# A nanobody against an enterobacterial periplasmic protein

The target was a periplasmic protein from Enterobacteriaceae, possibly a single domain of it: MKKLMIAITLATVAAAPAHAINAKYREQLERSGCNEMNAGQGCDIHKTKAQNAAEAKKSQNFSKFAGTYSVFLRNGQRIGNKIIVVKPHEVRYNGHLAERPRVVNGVLLFSVQEAQFSITSTHGNELGTWFNDANDTGGTIGR

The starting nanobody, numbered sequentially rather than by an antibody scheme, was: EVQLVESGGGVVQPGGSLRLSCVASRIDISNLFMAWYRQTPGNQRDWLATIYSDEFKKYADSVKGRFTVSRDNAKNTVYLQMNSLRPEDTALYYCRDKVHDYWGQGTLVTVSS

Folding the sequences together gives this model.
């Protein structure tokens, strides 16, 4: 008798019913504007829909990084003079649109084929870094 | 001088999990391309995973779905979470700053019953 009552009580109260957990998760998706495909992958279920929309808009505004940039090898050799052009909503490398340009945590990220680029500063000697997976080359970004 | 120090290696049974850490000093990793490699005796280092400014990640096919790279920029640390470990994952594991070509000393992982 007591074992049955304890089991029912513990299953329904202590573990929070699966329906209540699922309902809370669905509410988080609705409030955040996320879906099951993008939650935790570019959309934060712990933020509001407005917060996620603002983050998405902020990530596509490159104005802080506007200007031209050059590319250098690890040894300091310049291999791309003024080859990166950043505009408020566009990044070009050697005249072609860069792939997946975005700002994340104050860093401008983009790709050009196998090469990955990161611009973190508009002042100083090292404004960013790059790496090419195809040939294991890399270096810095500057003016 | 710049240092990368790996830790968290050890002995674990097949199917087990380990989390490796790579703590950097005298270099800020926040904007760096950090990677994990492993090496068995007599072989070249094998690339496993790369993490960029905390969002973009790439994995070798041999570890995709089992290993997860992450970073904590406040602690200047990169992690490798290794799940569903197999005997063939036994190796010396290294972290690397791919931009400046700095390497750690490695931490040993042994997967054995």
């Amino acid at each position: 008798m007591k074992k049955l009552m304890i089991a029912i009580t513990l299953a329904t109260v202590a573990a929070a019913p699966a329906h209540a957990i699922n309902a809370k998760y669905r509410e988080q998706l609705e409030r955040s504007g996320c879906n099951e495909m993008n939650a935790g992958q570019g959309c934060d279920i712990h933020k509001t829909k407005a917060q996620n929309a603002a983050e998405a808009k902020k990530s596509q505004n490159f104005s802080k990084f506007a200007g031209t940039y050059s590319v250098f090898l690890r040894n300091g050799q310049r291999i791309g003079n003024k080859i990166i052009v950043v505009k408020p909503h566009e990044v070009r490398y050697n005249g072609h649109l860069a792939e997946r340009p975005r700002v994340v945590n104050g860093v401008l990220l983009f790709s050009v084929q196998e090469a990955q680029f990161s611009i973190t500063s508009t002042h100083g000697n090292e404004l960013g870094t790059w790496f090419n997976d195809a040939n294991d080359t890399g270096g810095t970004i500057g003016r | 001088e710049v240092q990368l120090v790996e830790s968290g290696g050890g002995v674990v049974q097949p199917g087990g999990s380990l989390r490796l850490s790579c703590v950097a000093s005298r270099i800020d990793i926040s904007n760096l391309f950090m990677a994990w490699y492993r090496q068995t005796p007599g072989n070249q280092r094998d690339w496993l995973a790369t993490i960029y400014s905390d969002e973009f990640k790439k994995y070798a096919d041999s570890v995709k779905g089992r290993f997860t790279v992450s970073r904590d920029n406040a602690k200047n640390t990169v992690y490798l979470q290794m799940n569903s470990l197999r005997p063939e994952d036994t190796a010396l594991y290294y972290c690397r700053d791919k931009v400046h070509d700095y390497w750690g000393q490695g931490t040993l992982v042994t997967v054995s019953s």

All structures and binding outcomes here are a computer model's predictions, not measurements.

## The three CDR loops

The first variant carried R96H in CDR3. The starting design had no reliable pose, so its Arg96 had no assignable contacts. In simulations of the complex, the variant was predicted to bind less favorably and was set aside. It also lacked a reliable pose, leaving no contacts to explain the decline.

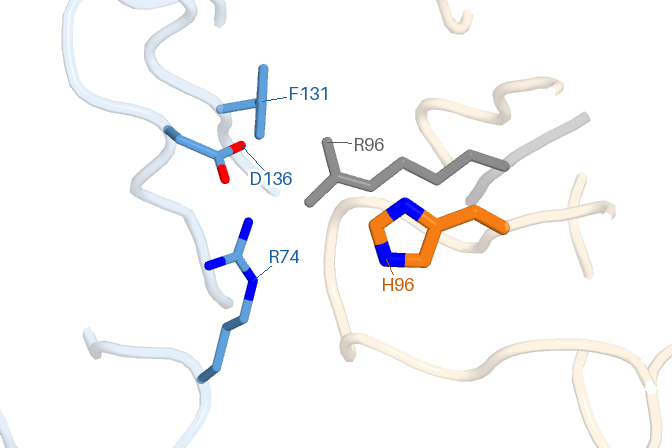
R96H near target Arg74, Phe131 and Asp136, with the old side chain gray, the new one orange and target residues blue. Here and below, any dashes link polar atoms that lie close in one sampled model; the text counts only contacts that most of the models share.

S53T/D101S changed a residue each in CDR2 and CDR3, neither with known partners. With this pair, the binder was predicted to bind far more tightly, and the variant became the working design. A defined pose emerged: binder Thr53 lay against target Ser118 and hydrogen-bonded to it, while binder Ser101 rested on target Arg74. Threonine adds a methyl group while keeping serine's hydroxyl, which may suit a strand surface, but either change could have been responsible.

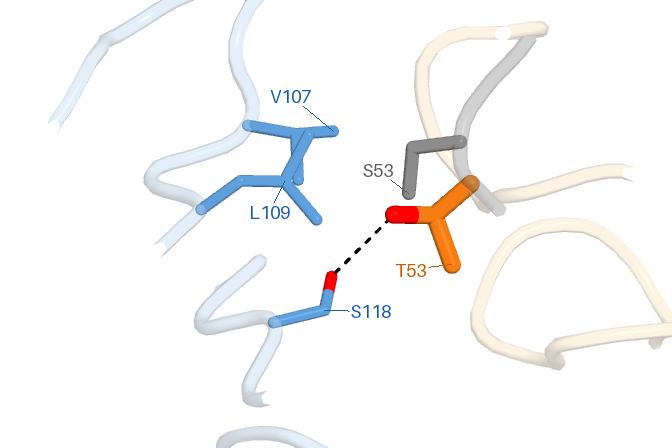
S53T with target Val107, Leu109 and Ser118.

S30M/H100F replaced binder Ser30, which had no consistent target contact, and His100, which grazed target Arg74. The prediction was a better binder, and both changes were kept. Binder Phe100 lay against target Arg74 and Thr140, while Ser101 left Arg74 and Met30 found no lasting partner. A phenyl ring can cover arginine's flat end and threonine's methyl group, a plausible source of the gain, though the changes were not separated.

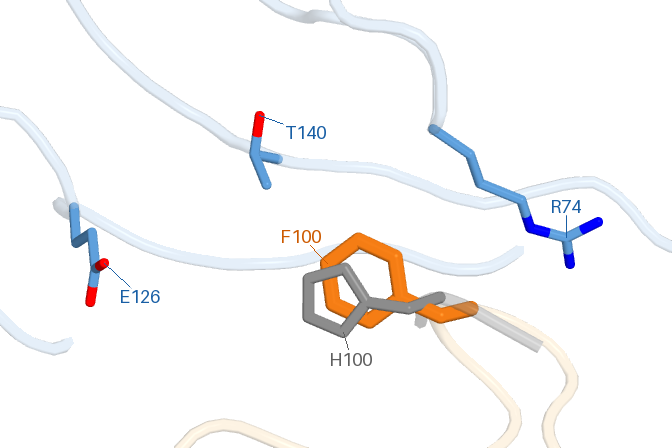
H100F with target Arg74, Glu126 and Thr140.

F33M/Y52T replaced two aromatic residues. Binder Phe33, in CDR1, had lain against target Leu109, Gln116, Ser118 and Phe131, and binder Tyr52 against Gln116. The variant was modelled as binding far less favorably than the working design and was dropped. No dependable pose remained. Flexible methionine and short threonine probably could not cover the strands as the rings had, although the share of each is unknown.

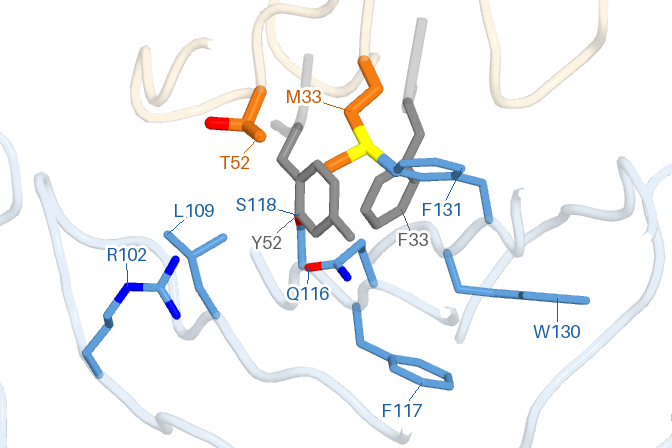
F33M/Y52T with target residues including Leu109, Gln116, Ser118 and Phe131.

V99A shortened a CDR3 residue that touched target Thr129 and Gly139 and made a backbone hydrogen bond with target Arg74. With V99A, the binder was expected to bind more tightly, and this became the working design. Ala99 kept the Arg74 bond and the Thr129 contact, and its backbone now hydrogen-bonded to that of Gly139. The smaller side chain probably let the two main chains approach each other.

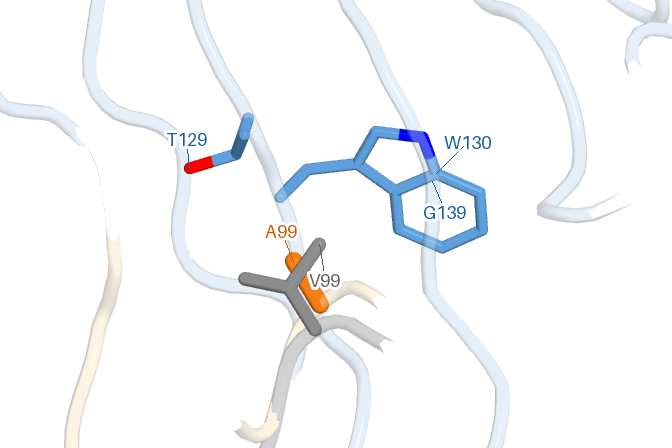
V99A with target Thr129, Trp130 and Gly139.

## Along CDR2

E55G removed a binder side chain that had no regular contact with the target. The prediction was essentially no change in binding, so Glu55 stayed. Gly55 found no partner either, though binder Tyr52 picked up a contact with target Leu109. The glutamate side chain apparently contributed little.

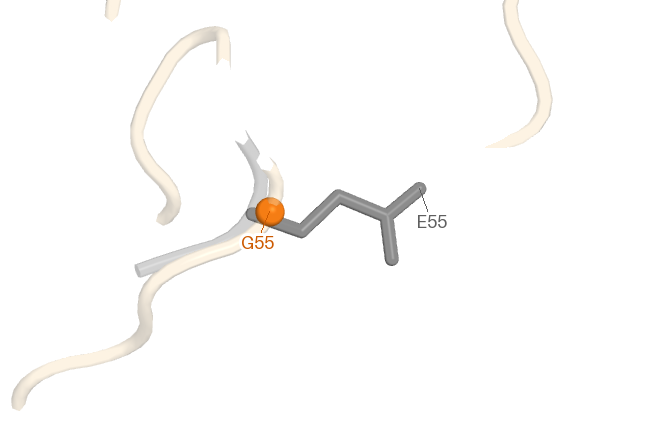
E55G, with no target residue near enough to be drawn.

D54E/F100I lengthened one binder residue and took the ring from another. Asp54 had formed a salt bridge with target Arg102, touched Val104 and Leu109, and made a backbone hydrogen bond with Asn105; Phe100 now rested on target Thr140 alone. In simulations, the variant was predicted to bind far less favorably and was discarded.

Glu54 held none of those contacts, and Ile100 only brushed target Arg74, Gly139 and Thr140. The pose shifted: binder Thr53 left target Ser118 for Val104, binder Asn31 made a backbone hydrogen bond with Ser118, and binder Phe56 met target Gly42. Glutamate's extra carbon may have spoiled a close fit despite the conserved charge, but F100I could also have contributed.

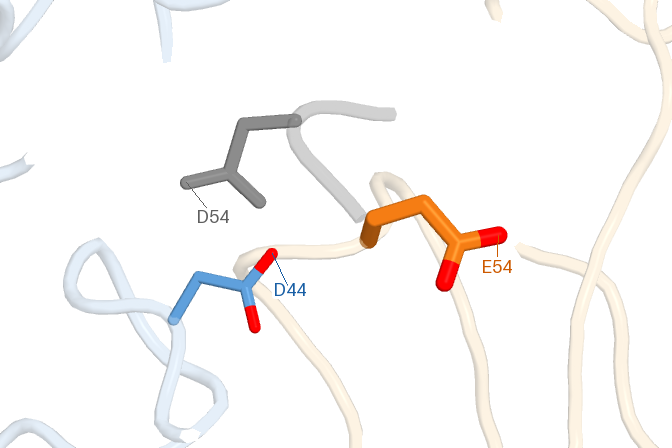
D54E with target Asp44, the old binder laid onto the new pose.

F56Y/Y59I altered binder Phe56, which lay against target Gln41, and Tyr59, which had no lasting contact. With these changes, the binder was predicted to bind about as tightly, and neither was kept. Tyr56 stayed against Gln41 and added a hydrogen bond to it, while Ile59 remained unengaged. An exposed hydrogen bond often gains little because it replaces bonds to water.

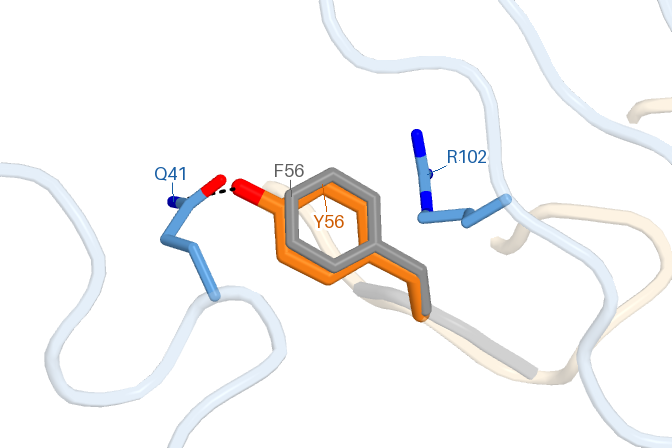
F56Y with target Gln41 and Arg102.

E55G/F56Y combined changes at the unengaged binder Glu55 and at Phe56, the partner of target Gln41. Computed binding was again about the same, and the working design stood. Gly55 had no persistent contact, and this time Tyr56 merely skimmed target Gln41 and Arg102. Its hydrogen bond had not recurred, suggesting that the hydroxyl was no firm anchor.

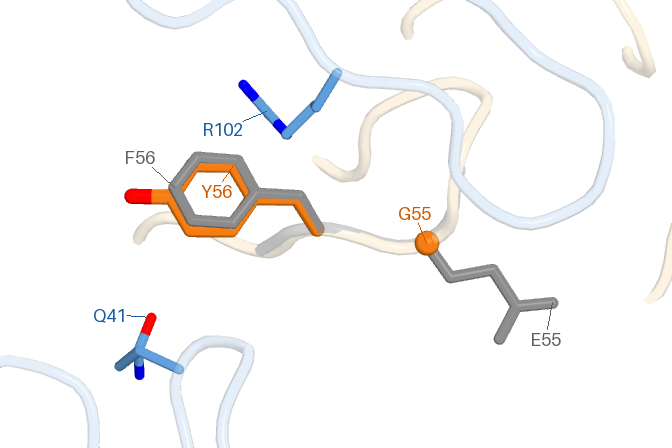
E55G/F56Y with target Gln41 and Arg102.

K58R exchanged one positive residue for another where the binder had no stable target contact. The variant was computed to bind about as favorably as the working design and was not adopted. Arg58 was just as unengaged, so its additional hydrogen-bond donors presumably had nothing to offer here.

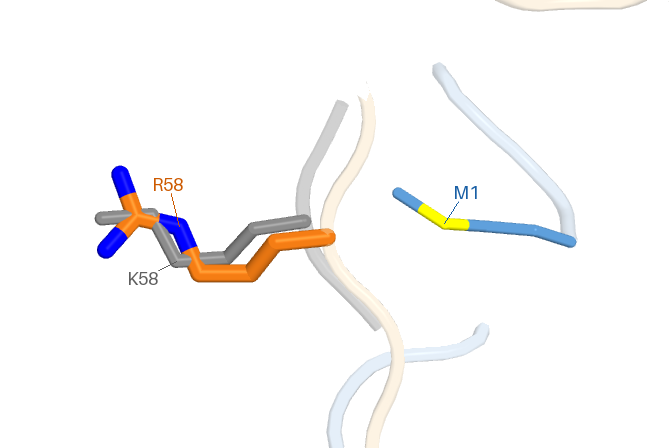
K58R with target Met1.

## The CDR3 and CDR2 contact patches

K98V replaced a CDR3 lysine that formed a salt bridge with target Asp133, lay against Phe131 and made a backbone hydrogen bond with Arg74. With K98V, the binder was predicted to bind far less tightly, so Lys98 stayed. The model could no longer place the binder reliably. Lysine offers a hydrocarbon stem for an aromatic ring and a charged tip for a carboxylate; valine, short and neutral, probably could not serve both.

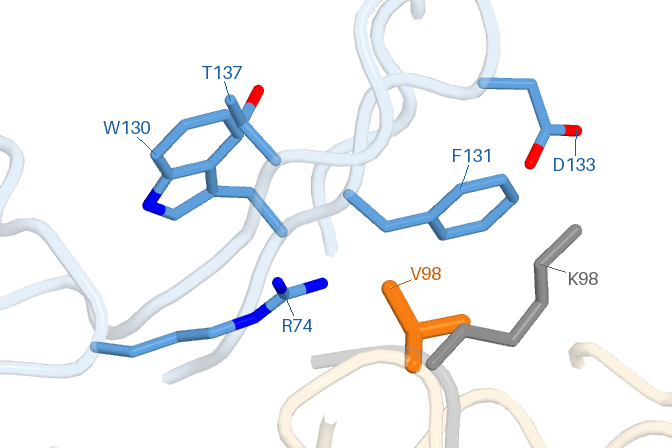
K98V laid onto the earlier design's pose, with target residues including Arg74, Phe131 and Asp133.

T53S/F56Y changed binder Thr53, which touched target Val107 and Ser118 and hydrogen-bonded to the latter, along with Phe56, next to target Gln41. The result was a far worse predicted binder, which was dropped. Ser53 kept the hydrogen bond but lost both packing contacts, binder Asp54 lost its backbone bond with target Asn105, and Tyr56 only grazed target Gln41 and Arg102. Since F56Y had been tolerated in other pairings, the missing methyl group at position 53 was the likelier cause.

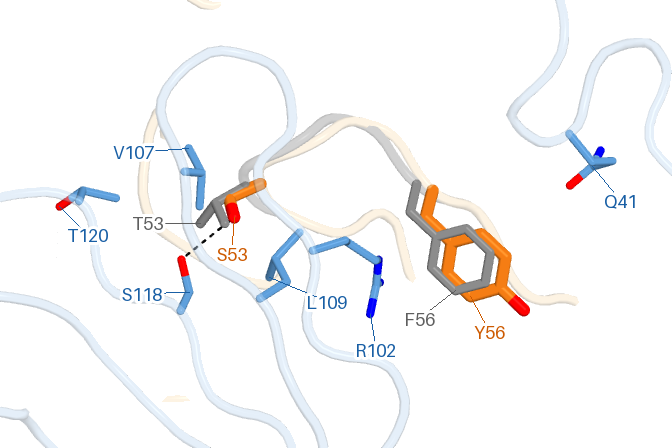
T53S/F56Y with target residues including Gln41, Arg102, Val107 and Ser118.

D54Y/F100Y put tyrosines in place of binder Asp54, with its salt bridge to target Arg102 and neighboring contacts, and Phe100, on target Thr140. In simulations, this variant was predicted to bind far less favorably and was not kept.

Tyr100 still rested on Thr140, but Tyr54 made only a glancing contact with target Asn105. Binder Asn31 lost its hydrogen bond and packing with target Thr120, and Thr53 lost its bond to target Ser118. New contacts of binder Tyr52 and Phe56 with target Leu109, and of Thr53 with Val104, did not compensate. The pattern suggested that a bulky, neutral residue at 54 had displaced CDR2, though that change was not tested alone.

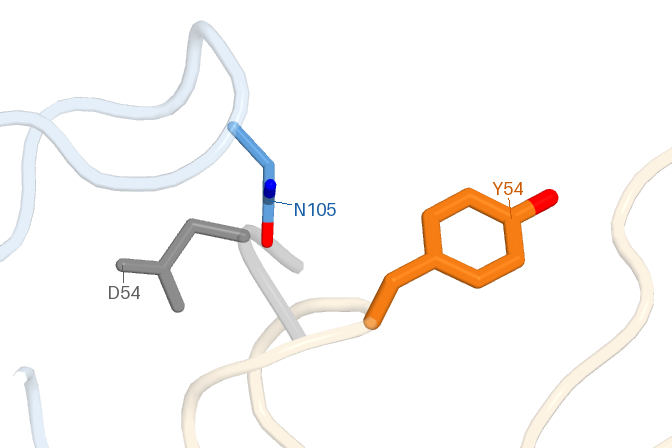
D54Y with target Asn105, the old binder laid onto the new pose.

A99D introduced a charge at binder Ala99, which touched target Thr129 and made backbone hydrogen bonds with Arg74 and Gly139. With A99D, the binder was expected to bind far less tightly, and alanine was retained. The variant had no trustworthy pose. A carboxylate in this narrow space would probably have shed water without gaining a good partner.

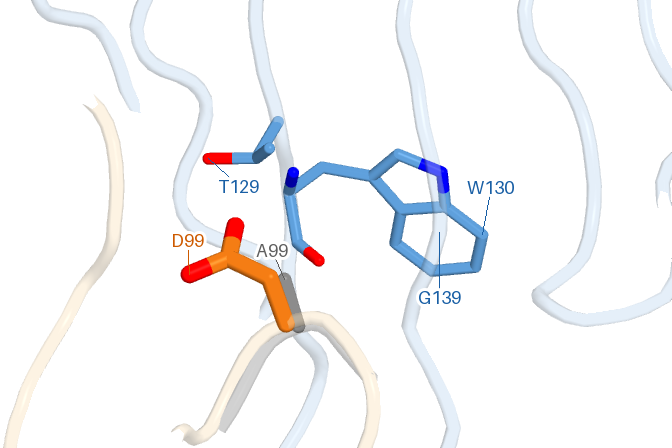
A99D laid onto the earlier design's pose, with target Thr129, Trp130 and Gly139.

F56T/A99K removed the binder ring beside target Gln41 and put a long, positive residue in place of Ala99, beside target Thr129 and Gly139. The prediction was a far worse binder, and the working design stood. No pose could be assigned with confidence. Lysine may have crowded a site that had favored alanine over valine and aspartate, but losing Phe56 could also have mattered.

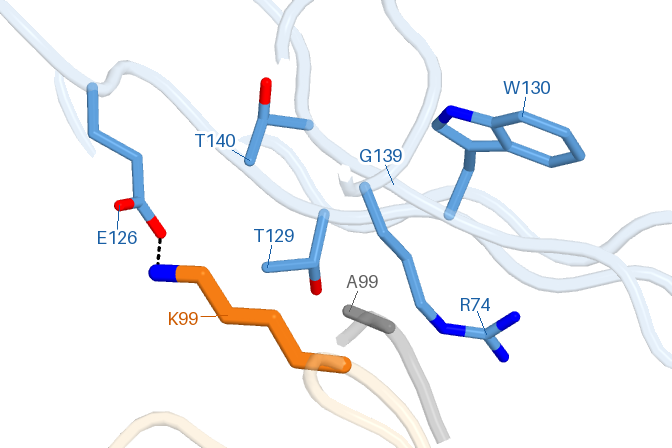
A99K with target residues including Arg74, Glu126, Thr129 and Gly139.

D54R reversed the charge of the binder residue that paired with target Arg102 and contacted Val104, Asn105 and Leu109. The variant was modelled as binding far less favorably and was discarded. It had no dependable pose. Repulsion from Arg102 was a likely factor, but the variants with glutamate and tyrosine had also fared poorly, suggesting that the site needed shortness as well as negative charge.

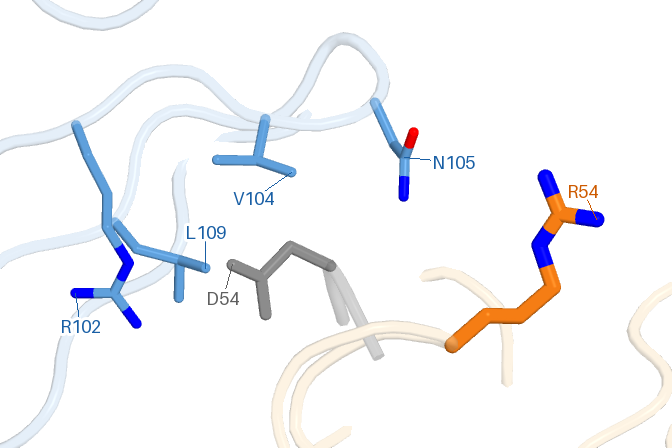
D54R laid onto the earlier design's pose, with target Arg102, Val104, Asn105 and Leu109.

## The whole interface

The best design carried S30M/S53T/V99A/H100F/D101S. It had a confidently modelled interface and was predicted to bind far better than the start.

Its sequence was: EVQLVESGGGVVQPGGSLRLSCVASRIDIMNLFMAWYRQTPGNQRDWLATIYTDEFKKYADSVKGRFTVSRDNAKNTVYLQMNSLRPEDTALYYCRDKAFSYWGQGTLVTVSS

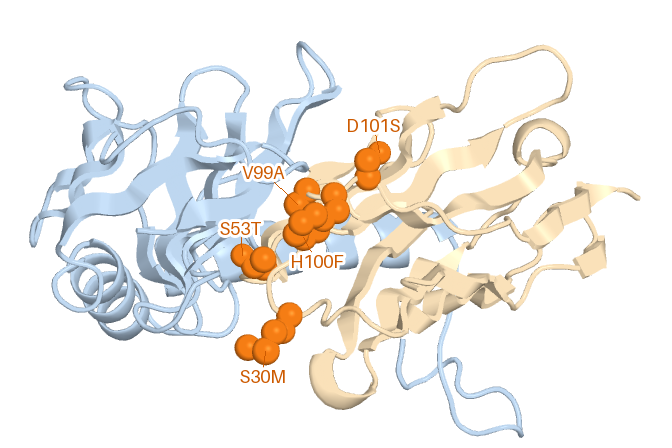
The final complex, with the target pale blue, the binder pale orange and side chains that differ from the start as orange spheres.

The predictions favored a binder that covered the target's strands with nonpolar surface and matched the nearby charges. In CDR1, Phe33 spanned target Leu109, Gln116, Phe117, Ser118 and Phe131, while Asn31 hydrogen-bonded to target Thr120 and Thr129. In CDR2, they favored threonine at 53, with both a methyl and a hydroxyl for target Val107 and Ser118, and a short acid at 54 for target Arg102. The better designs also kept rings at binder positions 52 and 56, beside target Gln116 and Gln41.

In CDR3, the predictions favored lysine at 98 for target Phe131 and Asp133, and a small, neutral residue at 99 that allowed backbone pairing with target Gly139. Binder Phe100 covered target Thr140, and Arg96 formed a salt bridge with target Asp136 despite lying near the like-charged Arg74.

Changes tried at binder positions 55, 58 and 59 made little predicted difference. The changes to avoid, by these predictions, were longer side chains at 54, charge or bulk at 99, loss of the lysine at 98 and, with less certainty, loss of the methyl at 53 or of the rings at 33 and 52.